A phenylalanine on a loop, flanked by a leucine and close to an acidic helix, is the landmark of this site on a UspA family nucleotide-binding protein from Methanonatronarchaeia. The binder is a helical miniprotein of 92 residues.

Target sequence: MKVLAPVRYPILEQGRRTLIKAKEIALENEAELVILYVNLFQDGDDIKKIELRREVERLIDGYPAQYIIKEGFLVEEVILDEIVRQNPDLVVLGKNQESKWKRLLKSLIKTEANRYFPNVEKYIKDRADTEIIVVD

Starting binder: SEKEELKKEVLKVFEQVADVFEKSGPDNPDFDAVYKIIVDNKEILKEMVKKYKKEMYDLFVKVLDRRGFSEDDQHDILVLFFFLLRIVMRNN

The predicted pose of the binder on its target:
Amino acid sequence: MKVLAPVRYPILEQGRRTLIKAKEIALENEAELVILYVNLFQDGDDIKKIELRREVERLIDGYPAQYIIKEGFLVEEVILDEIVRQNPDLVVLGKNQESKWKRLLKSLIKTEANRYFPNVEKYIKDRADTEIIVVD
Amino acid sequence: SEKEELKKEVLKVFEQVADVFEKSGPDNPDFDAVYKIIVDNKEILKEMVKKYKKEMYDLFVKVLDRRGFSEDDQHDILVLFFFLLRIVMRNN
């Protein structure tokens, strides 16, 4: 079982609850935990990554995790790409991301784009197997 | 300048993408049309991503805002576009 937990910097209260929930699920299920840090191109500052990792490790009480740093333009497009790559069973997201994510998935499922694009159907199908966990 | 010429070409691409979403509505994206626009302009988009990432994002936001898309629709359009761009760039 694999749990994907995207994280943004700075880690605020919603982010903390999201990470703690992801660790609780991973611990309860003896699951692999993947922490995805999204570095947005427009933000331009990477120096805080070391401090981010230390903070996440404290929040999850040192639970073993894979830490992945991925660059992109928007958090959701990076998360989508990582879902395809990792094929996680669960993705743990904050409530502030729920409506955006649901709209995106609905839009992607609705389209018949796969007739003309190799691999887009694979991306959509892989996401369809992933459960989204929303944390208040 | 070379930078300004690239920005003008990328602007034309973003206007074409904005046209697609205006026609289809943001709730019913025409992925085939957006994908084709990206493939047809792959080299200039690749150069823009490589050299001027922040400006690329800001330019597209300005196009969508000028067209009167809501903040939520702008976000959804941007996510779908950059996700498809990532797919096109990976498949080469």

All structures and outcomes here come from computational prediction, and real binding may differ. Mutations always belong to the binder. Each variant is compared with the template, the best design up to that point.

## Variant 1

Problem. In binder helix 4, Leu80 grazes target Leu108, while Arg86 forms a salt bridge with target Glu77, hydrogen-bonds to the Glu71 backbone and lies against Asp81. What do p.Leu80Phe and p.Arg86Val do together?

Solution. Predicted binding is much weaker. Phe80 meets target Thr111, and Val86 merely touches Glu77. Losing arginine's polar bonds is a plausible cause, though either mutation could contribute.

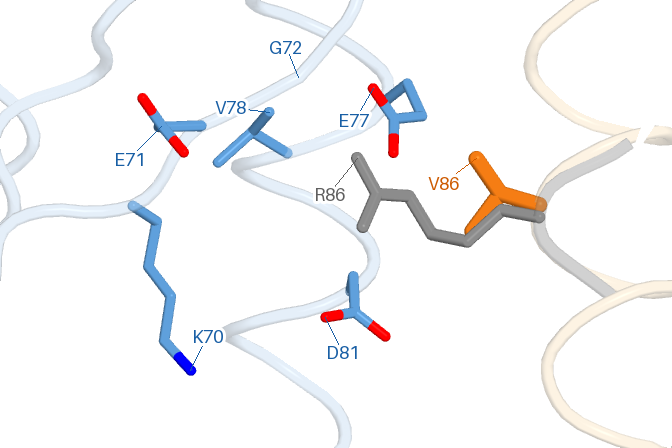
The p.Arg86Val mutation near target Glu71, Glu77 and Asp81, with the old side chain gray, the new one orange and target residues blue. Each close-up shows one of several predicted models, with close polar atoms joined by dashes; the text goes by what most predictions agree on, which may be fewer bonds.

## Variant 2

Problem. Phe82, in helix 4, rests on target Phe73, Leu74 and Glu77. What follows from p.Phe82Val with p.Arg86Lys, at the residue bridging to Glu77?

Solution. The modelled interaction gets much weaker. Val82 keeps the same partners, and Lys86 pairs with target Glu77 and Asp81 but misses the Glu71 backbone. Positive charge alone may be insufficient, or the smaller valine may fit poorly.

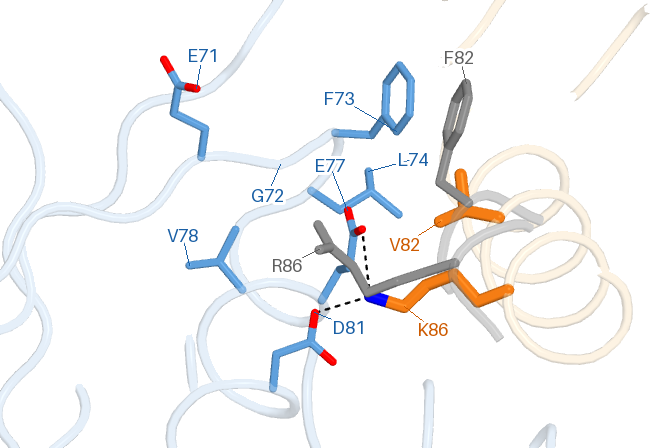
The p.Phe82Val and p.Arg86Lys mutations near target Glu71, Phe73, Leu74, Glu77 and Asp81.

## Variant 3

Problem. Arg86 bonds to target Glu71 and Glu77. How does p.Arg86Phe fare alone?

Solution. This variant is predicted to bind far more weakly, with no reliable placement on the target. A nonpolar ring probably cannot satisfy the oxygens that arginine's guanidinium group engages.

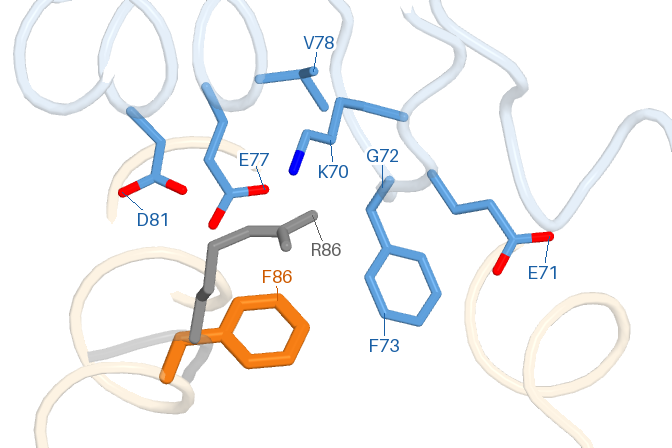
The p.Arg86Phe mutation near target Glu71, Glu77 and Asp81.

## Variant 4

Problem. Binder loop residue Pro29 touches target Ser107, and Phe31 in helix 2 contacts target Leu108, Thr111, Ala113 and Phe117. What about p.Pro29Ala with p.Phe31Leu?

Solution. Predicted binding is essentially unchanged, so the template stays. Ala29 brushes target Thr111, and Leu31 keeps Thr111 and Ala113. Either both mutations are tolerated or their effects cancel.

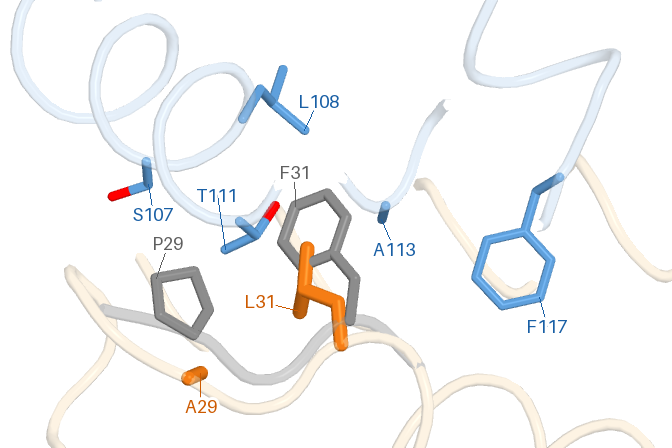
The p.Pro29Ala and p.Phe31Leu mutations near target Ser107, Leu108, Thr111, Ala113 and Phe117.

## Variant 5

Problem. Leu84, in helix 4, skims target Val120, and Arg86 pairs with target Glu77. What happens with p.Leu84Met and p.Arg86Glu?

Solution. Predicted binding is far weaker, and the arrangement of the complex becomes uncertain. Glutamate would be expected to repel target Glu77 and Asp81; methionine's share is unknown.

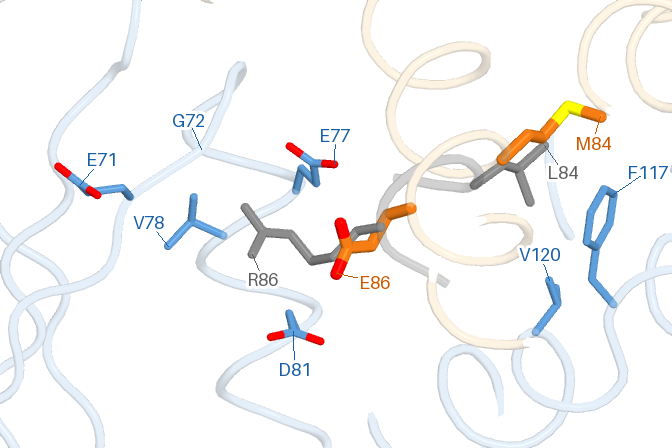
The p.Leu84Met and p.Arg86Glu mutations near target Glu77, Asp81, Phe117 and Val120.

## Variant 6

Problem. What does p.Arg86Ala do to the link with target Glu71, Glu77 and Asp81?

Solution. The modelled interaction gets much weaker. Ala86 hardly reaches Glu77, and binder Val79 loses target Glu76 and Glu77. Alanine adds neither bulk nor charge, which suggests that arginine's own bonds matter.

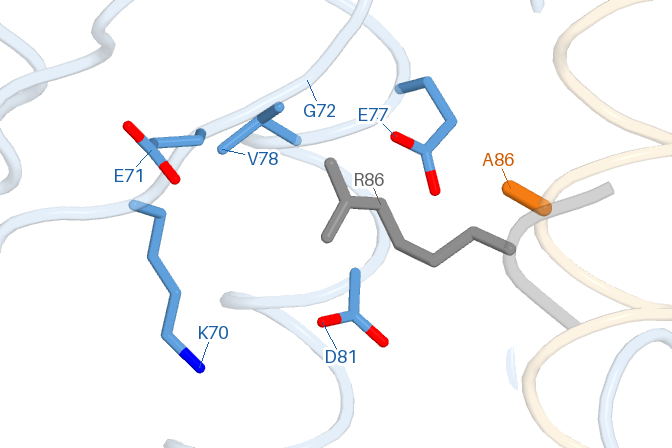
The p.Arg86Ala mutation near target Glu71, Glu77 and Asp81.

## Variant 7

Problem. Val49 in helix 2 touches target Phe73, and Asp76 in helix 4 forms a salt bridge with target Arg103. What is the effect of p.Val49Lys with p.Asp76Phe?

Solution. The variant is predicted to bind more tightly and becomes the template. Lys49 lies against target Phe41 and Phe73, while Phe76 covers Arg103, Leu104 and Ser107. Binder Asp27 now pairs with Arg103, so the design may gain packing while still answering that charge. Neither mutation can take sole credit.

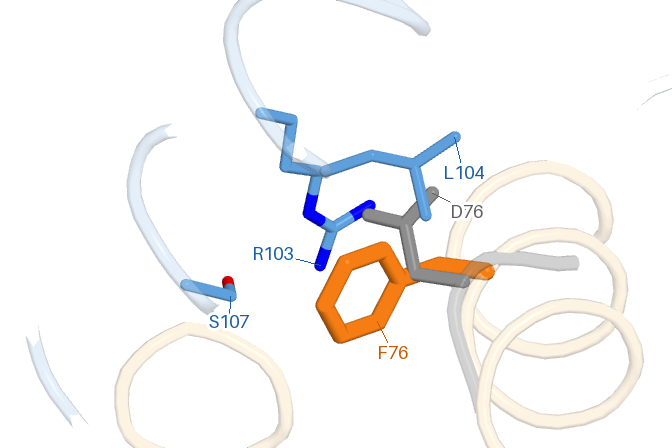
The p.Asp76Phe mutation near target Arg103, Leu104 and Ser107.

## Variant 8

Problem. In helix 4, Val79 sits among target Leu74, Glu76, Glu77 and Leu104, and Leu80 grazes Leu108. How do p.Val79Ala and p.Leu80Phe fare?

Solution. Predicted binding is weaker. Ala79 retains only target Leu74 and Glu76, and Phe80 meets Leu104 and Ser107. Alanine may leave a gap, or the ring may disturb the fit.

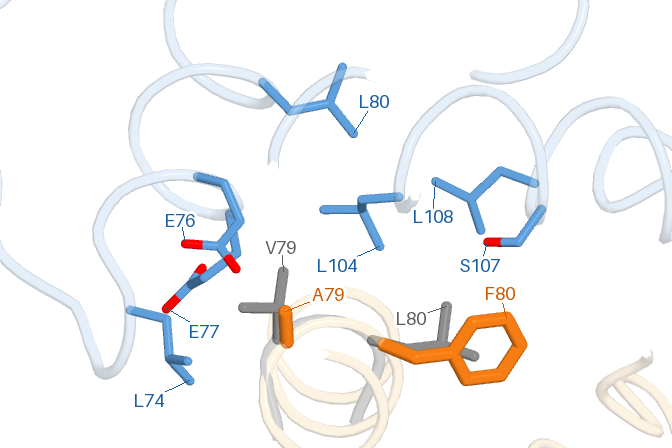
The p.Val79Ala and p.Leu80Phe mutations near target Leu74, Glu76, Glu77, Leu104 and Ser107.

## Variant 9

Problem. Phe31 now contacts target Leu108, Thr111, Ala113, Tyr116 and Phe117, and Phe76 covers Arg103, Leu104 and Ser107. What comes of p.Phe31Leu with p.Phe76Val?

Solution. The modelled interaction stays about level, and neither mutation is kept. Leu31 touches only target Thr111, and Val76 only Arg103. Binder Leu80 settles onto target Leu108, perhaps offsetting those losses.

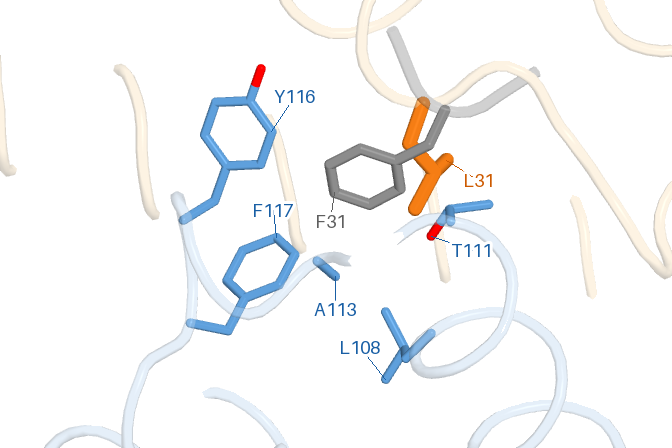
The p.Phe31Leu mutation near target Leu108, Thr111, Ala113, Tyr116 and Phe117.

## Variant 10

Problem. Leu11, in helix 1, has no lasting contact with the target. What does p.Leu11Ala do?

Solution. Predicted binding hardly changes, and the template stands. Ala11 also lies away from the interface, which probably explains the result.

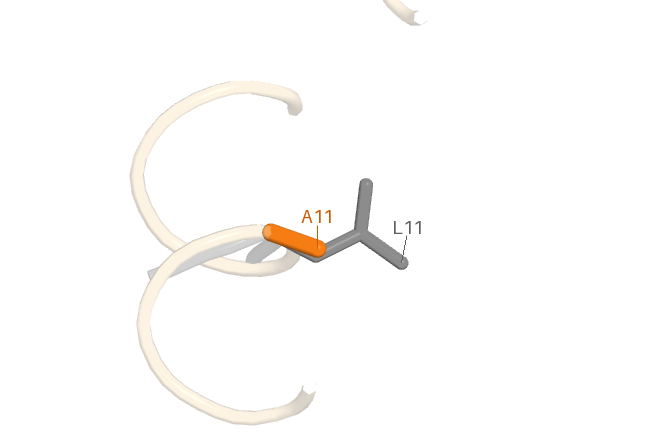
The p.Leu11Ala mutation, with no target residue close enough to draw.

## Variant 11

Problem. Phe31 reaches from target Leu108 and Thr111 across to Phe117. How does p.Phe31Leu fare alone?

Solution. Predicted binding is stronger, and this becomes the template. Leu31 nestles against target Ser107, Leu108 and Thr111, and binder Leu80 gains Leu108. The smaller side chain may let this patch close more snugly. The benefit seems to depend on context: variant 9, differing only by valine at 76, showed none, nor did variant 4.

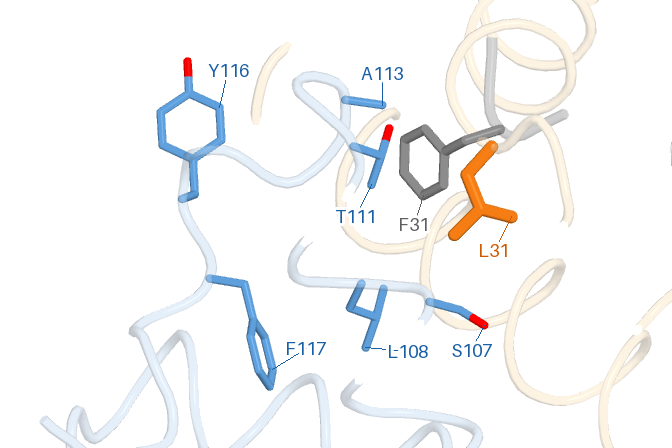
The p.Phe31Leu mutation near target Ser107, Leu108, Thr111 and Phe117.

## Variant 12

Problem. Phe76 lies over target Arg103, Leu104 and Ser107. What happens with p.Phe76His?

Solution. The variant is predicted to bind about as well, so phenylalanine stays. His76 rests on target Arg103 and Leu104 and hydrogen-bonds to Ser107. Either flat ring seems to suit this partly polar surface.

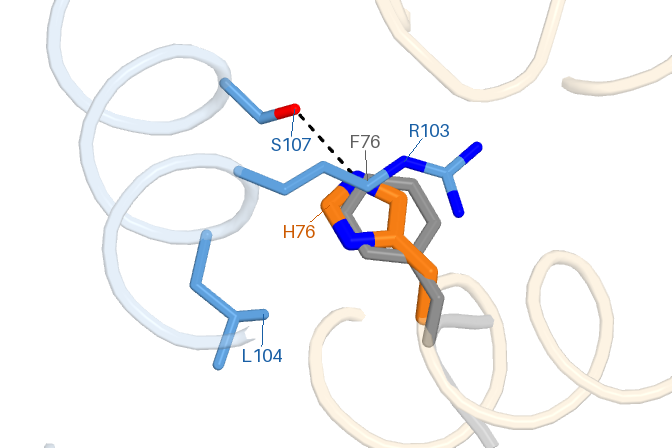
The p.Phe76His mutation near target Arg103, Leu104 and Ser107.

## Variant 13

Problem. Val79 contacts target Leu74, Glu76, Glu77 and Leu104. What is the effect of p.Val79Met?

Solution. The modelled interaction gets far weaker. Met79 trades target Glu77 and Leu104 for Lys100, and binder Phe82 also loses Glu77. Taken with variant 8, this suggests a space sized for valine.

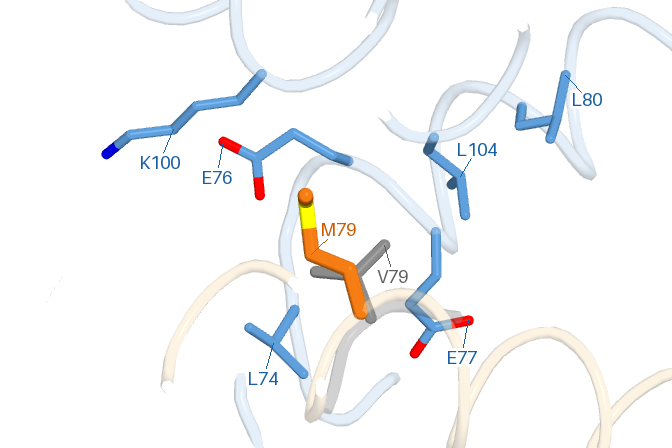
The p.Val79Met mutation near target Leu74, Glu76, Glu77, Lys100 and Leu104.

## Variant 14

Problem. Leu31 touches target Ser107, Leu108 and Thr111, while Arg86 bonds to the Glu71 backbone and now bridges both Glu77 and Asp81. What do p.Leu31Phe and p.Arg86Tyr do?

Solution. Predicted binding is much weaker. Phe31 regains target Phe117 but leaves Ser107. Tyr86 hydrogen-bonds to target Asp81 without forming salt bridges, and binder Arg90 loses its bridge to Asp81. Both mutations probably cost something, since one undoes an earlier gain and the other removes the arginine.

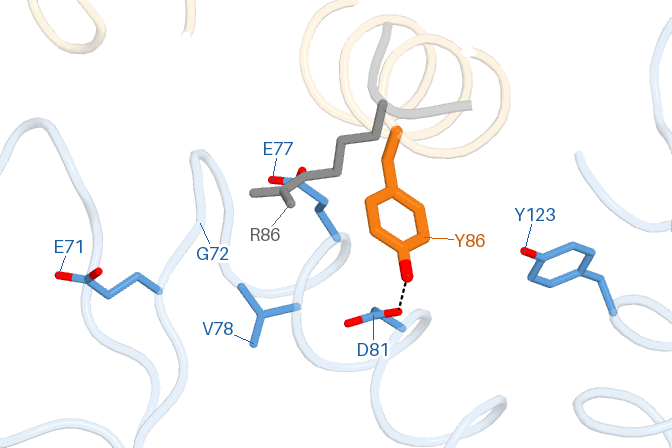
The p.Arg86Tyr mutation near target Glu71, Glu77 and Asp81.

## Variant 15

Problem. Tyr57, in helix 3, leans on target Phe73 and Leu74. How does p.Tyr57Glu fare?

Solution. The variant is predicted to bind more weakly. Glu57 keeps Leu74 but loses Phe73. A carboxylate is probably a poor substitute for a ring against this hydrophobic loop.

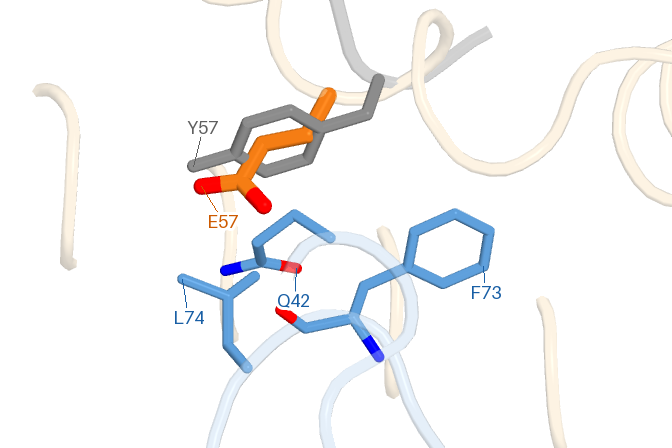
The p.Tyr57Glu mutation near target Gln42, Phe73 and Leu74.

## Variant 16

Problem. In helix 2, Leu31 contacts target Ser107, Leu108 and Thr111, and Tyr35 touches Ala113. What follows from p.Leu31Asn with p.Tyr35Val?

Solution. The modelled interaction gets weaker. Asn31 hydrogen-bonds to target Thr111 and the Ser107 backbone but leaves Leu108, while Val35 meets Phe117. The new bonds may not repay the lost hydrophobic contact, though valine could also be responsible.

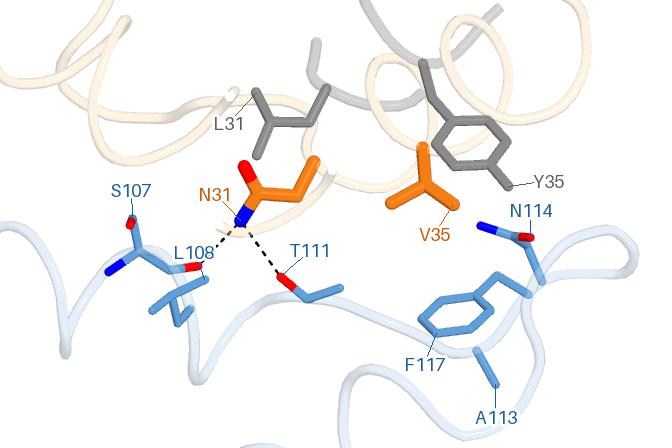
The p.Leu31Asn and p.Tyr35Val mutations near target Ser107, Leu108, Thr111, Ala113 and Phe117.

## Variant 17

Problem. Binder Leu80 now sits against target Leu104 and Leu108. What does p.Leu80Asn do?

Solution. Predicted binding is far weaker. Asn80 only skims those leucines and Ser107, and binder Phe83 loses target Asp81 and Val84. A polar amide likely gives up its water here with little in return.

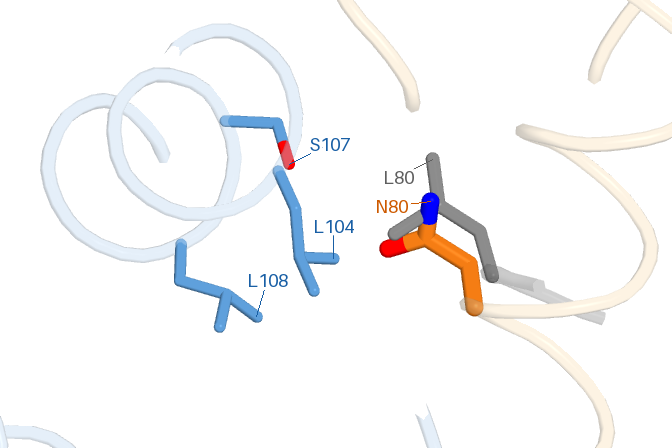
The p.Leu80Asn mutation near target Leu104, Ser107 and Leu108.

## Variant 18

Problem. Binder loop residue Asp27 pairs with target Arg103, and Tyr35 touches Ala113. What about p.Asp27Leu with p.Tyr35Lys?

Solution. This variant is predicted to bind much more weakly. Leu27 just brushes target Lys110 and Thr111, and Lys35 finds no stable partner. The lost salt bridge, the lost ring contact or both may account for it.

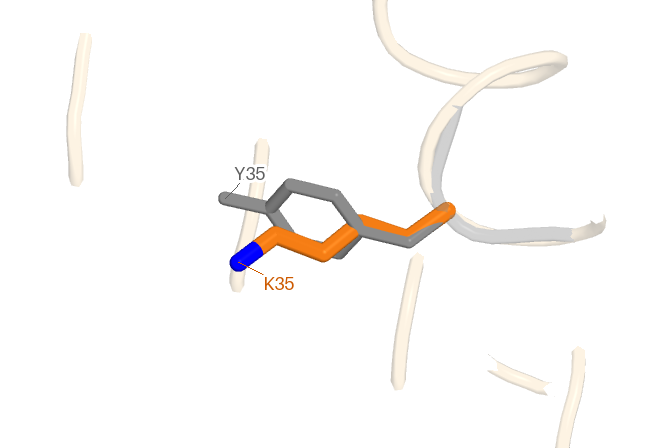
The p.Tyr35Lys mutation, with the old binder laid onto the new pose and no target residue close enough to draw.

## Variant 19

Problem. Asp32, in helix 2, hydrogen-bonds to target Thr111 and the backbone of Glu112 and Ala113. What happens with p.Asp32Tyr?

Solution. Predicted binding is weaker. Tyr32 rests on target Tyr116, but the hydrogen bonds disappear and binder Leu31 loses Leu108. A short carboxylate seems better suited to holding this loop.

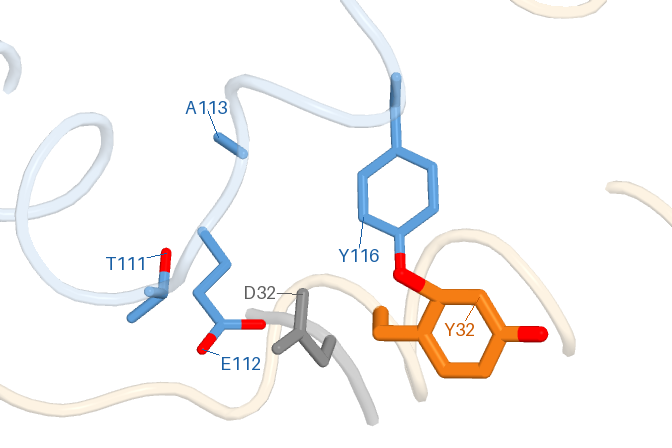
The p.Asp32Tyr mutation near target Thr111, Glu112, Ala113 and Tyr116.

## What the target wants

The best design is variant 11, carrying p.Phe31Leu, p.Val49Lys and p.Asp76Phe. It is predicted to bind much more tightly than the starting binder, with a confidently modelled interface.

Final binder: SEKEELKKEVLKVFEQVADVFEKSGPDNPDLDAVYKIIVDNKEILKEMKKKYKKEMYDLFVKVLDRRGFSEDDQHFILVLFFFLLRIVMRNN

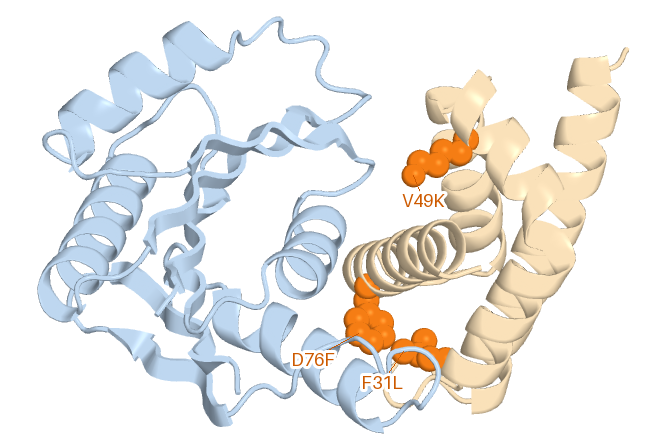
The final complex, with the target pale blue, the binder pale orange and side chains that differ from the start as orange spheres.

The predictions favor arginine at binder position 86, facing target Glu77, Asp81 and the Glu71 backbone. Every variant replacing it fares far worse, although only alanine and phenylalanine were tried alone.

Around the target's hydrophobic residues, they favor nonpolar side chains of fitting size: valine at binder position 79 between target Leu74 and Leu104, and leucines at 31 and 80 against target Leu108. Binder Tyr57 suits the loop bearing target Phe73, where binder Phe82 and Lys49 also rest, though their separate contributions are unresolved. A ring at binder position 76, phenylalanine or histidine, suits target Arg103 and Leu104.

Among polar contacts, the predictions favor binder Asp32 against the target loop from Thr111 to Ala113 and, less certainly, binder Asp27 near target Arg103 with Tyr35 retained. They argue against replacing Arg86, lengthening Val79, putting asparagine at 80 or glutamate at 57, and trading Asp32's hydrogen bonds for aromatic bulk.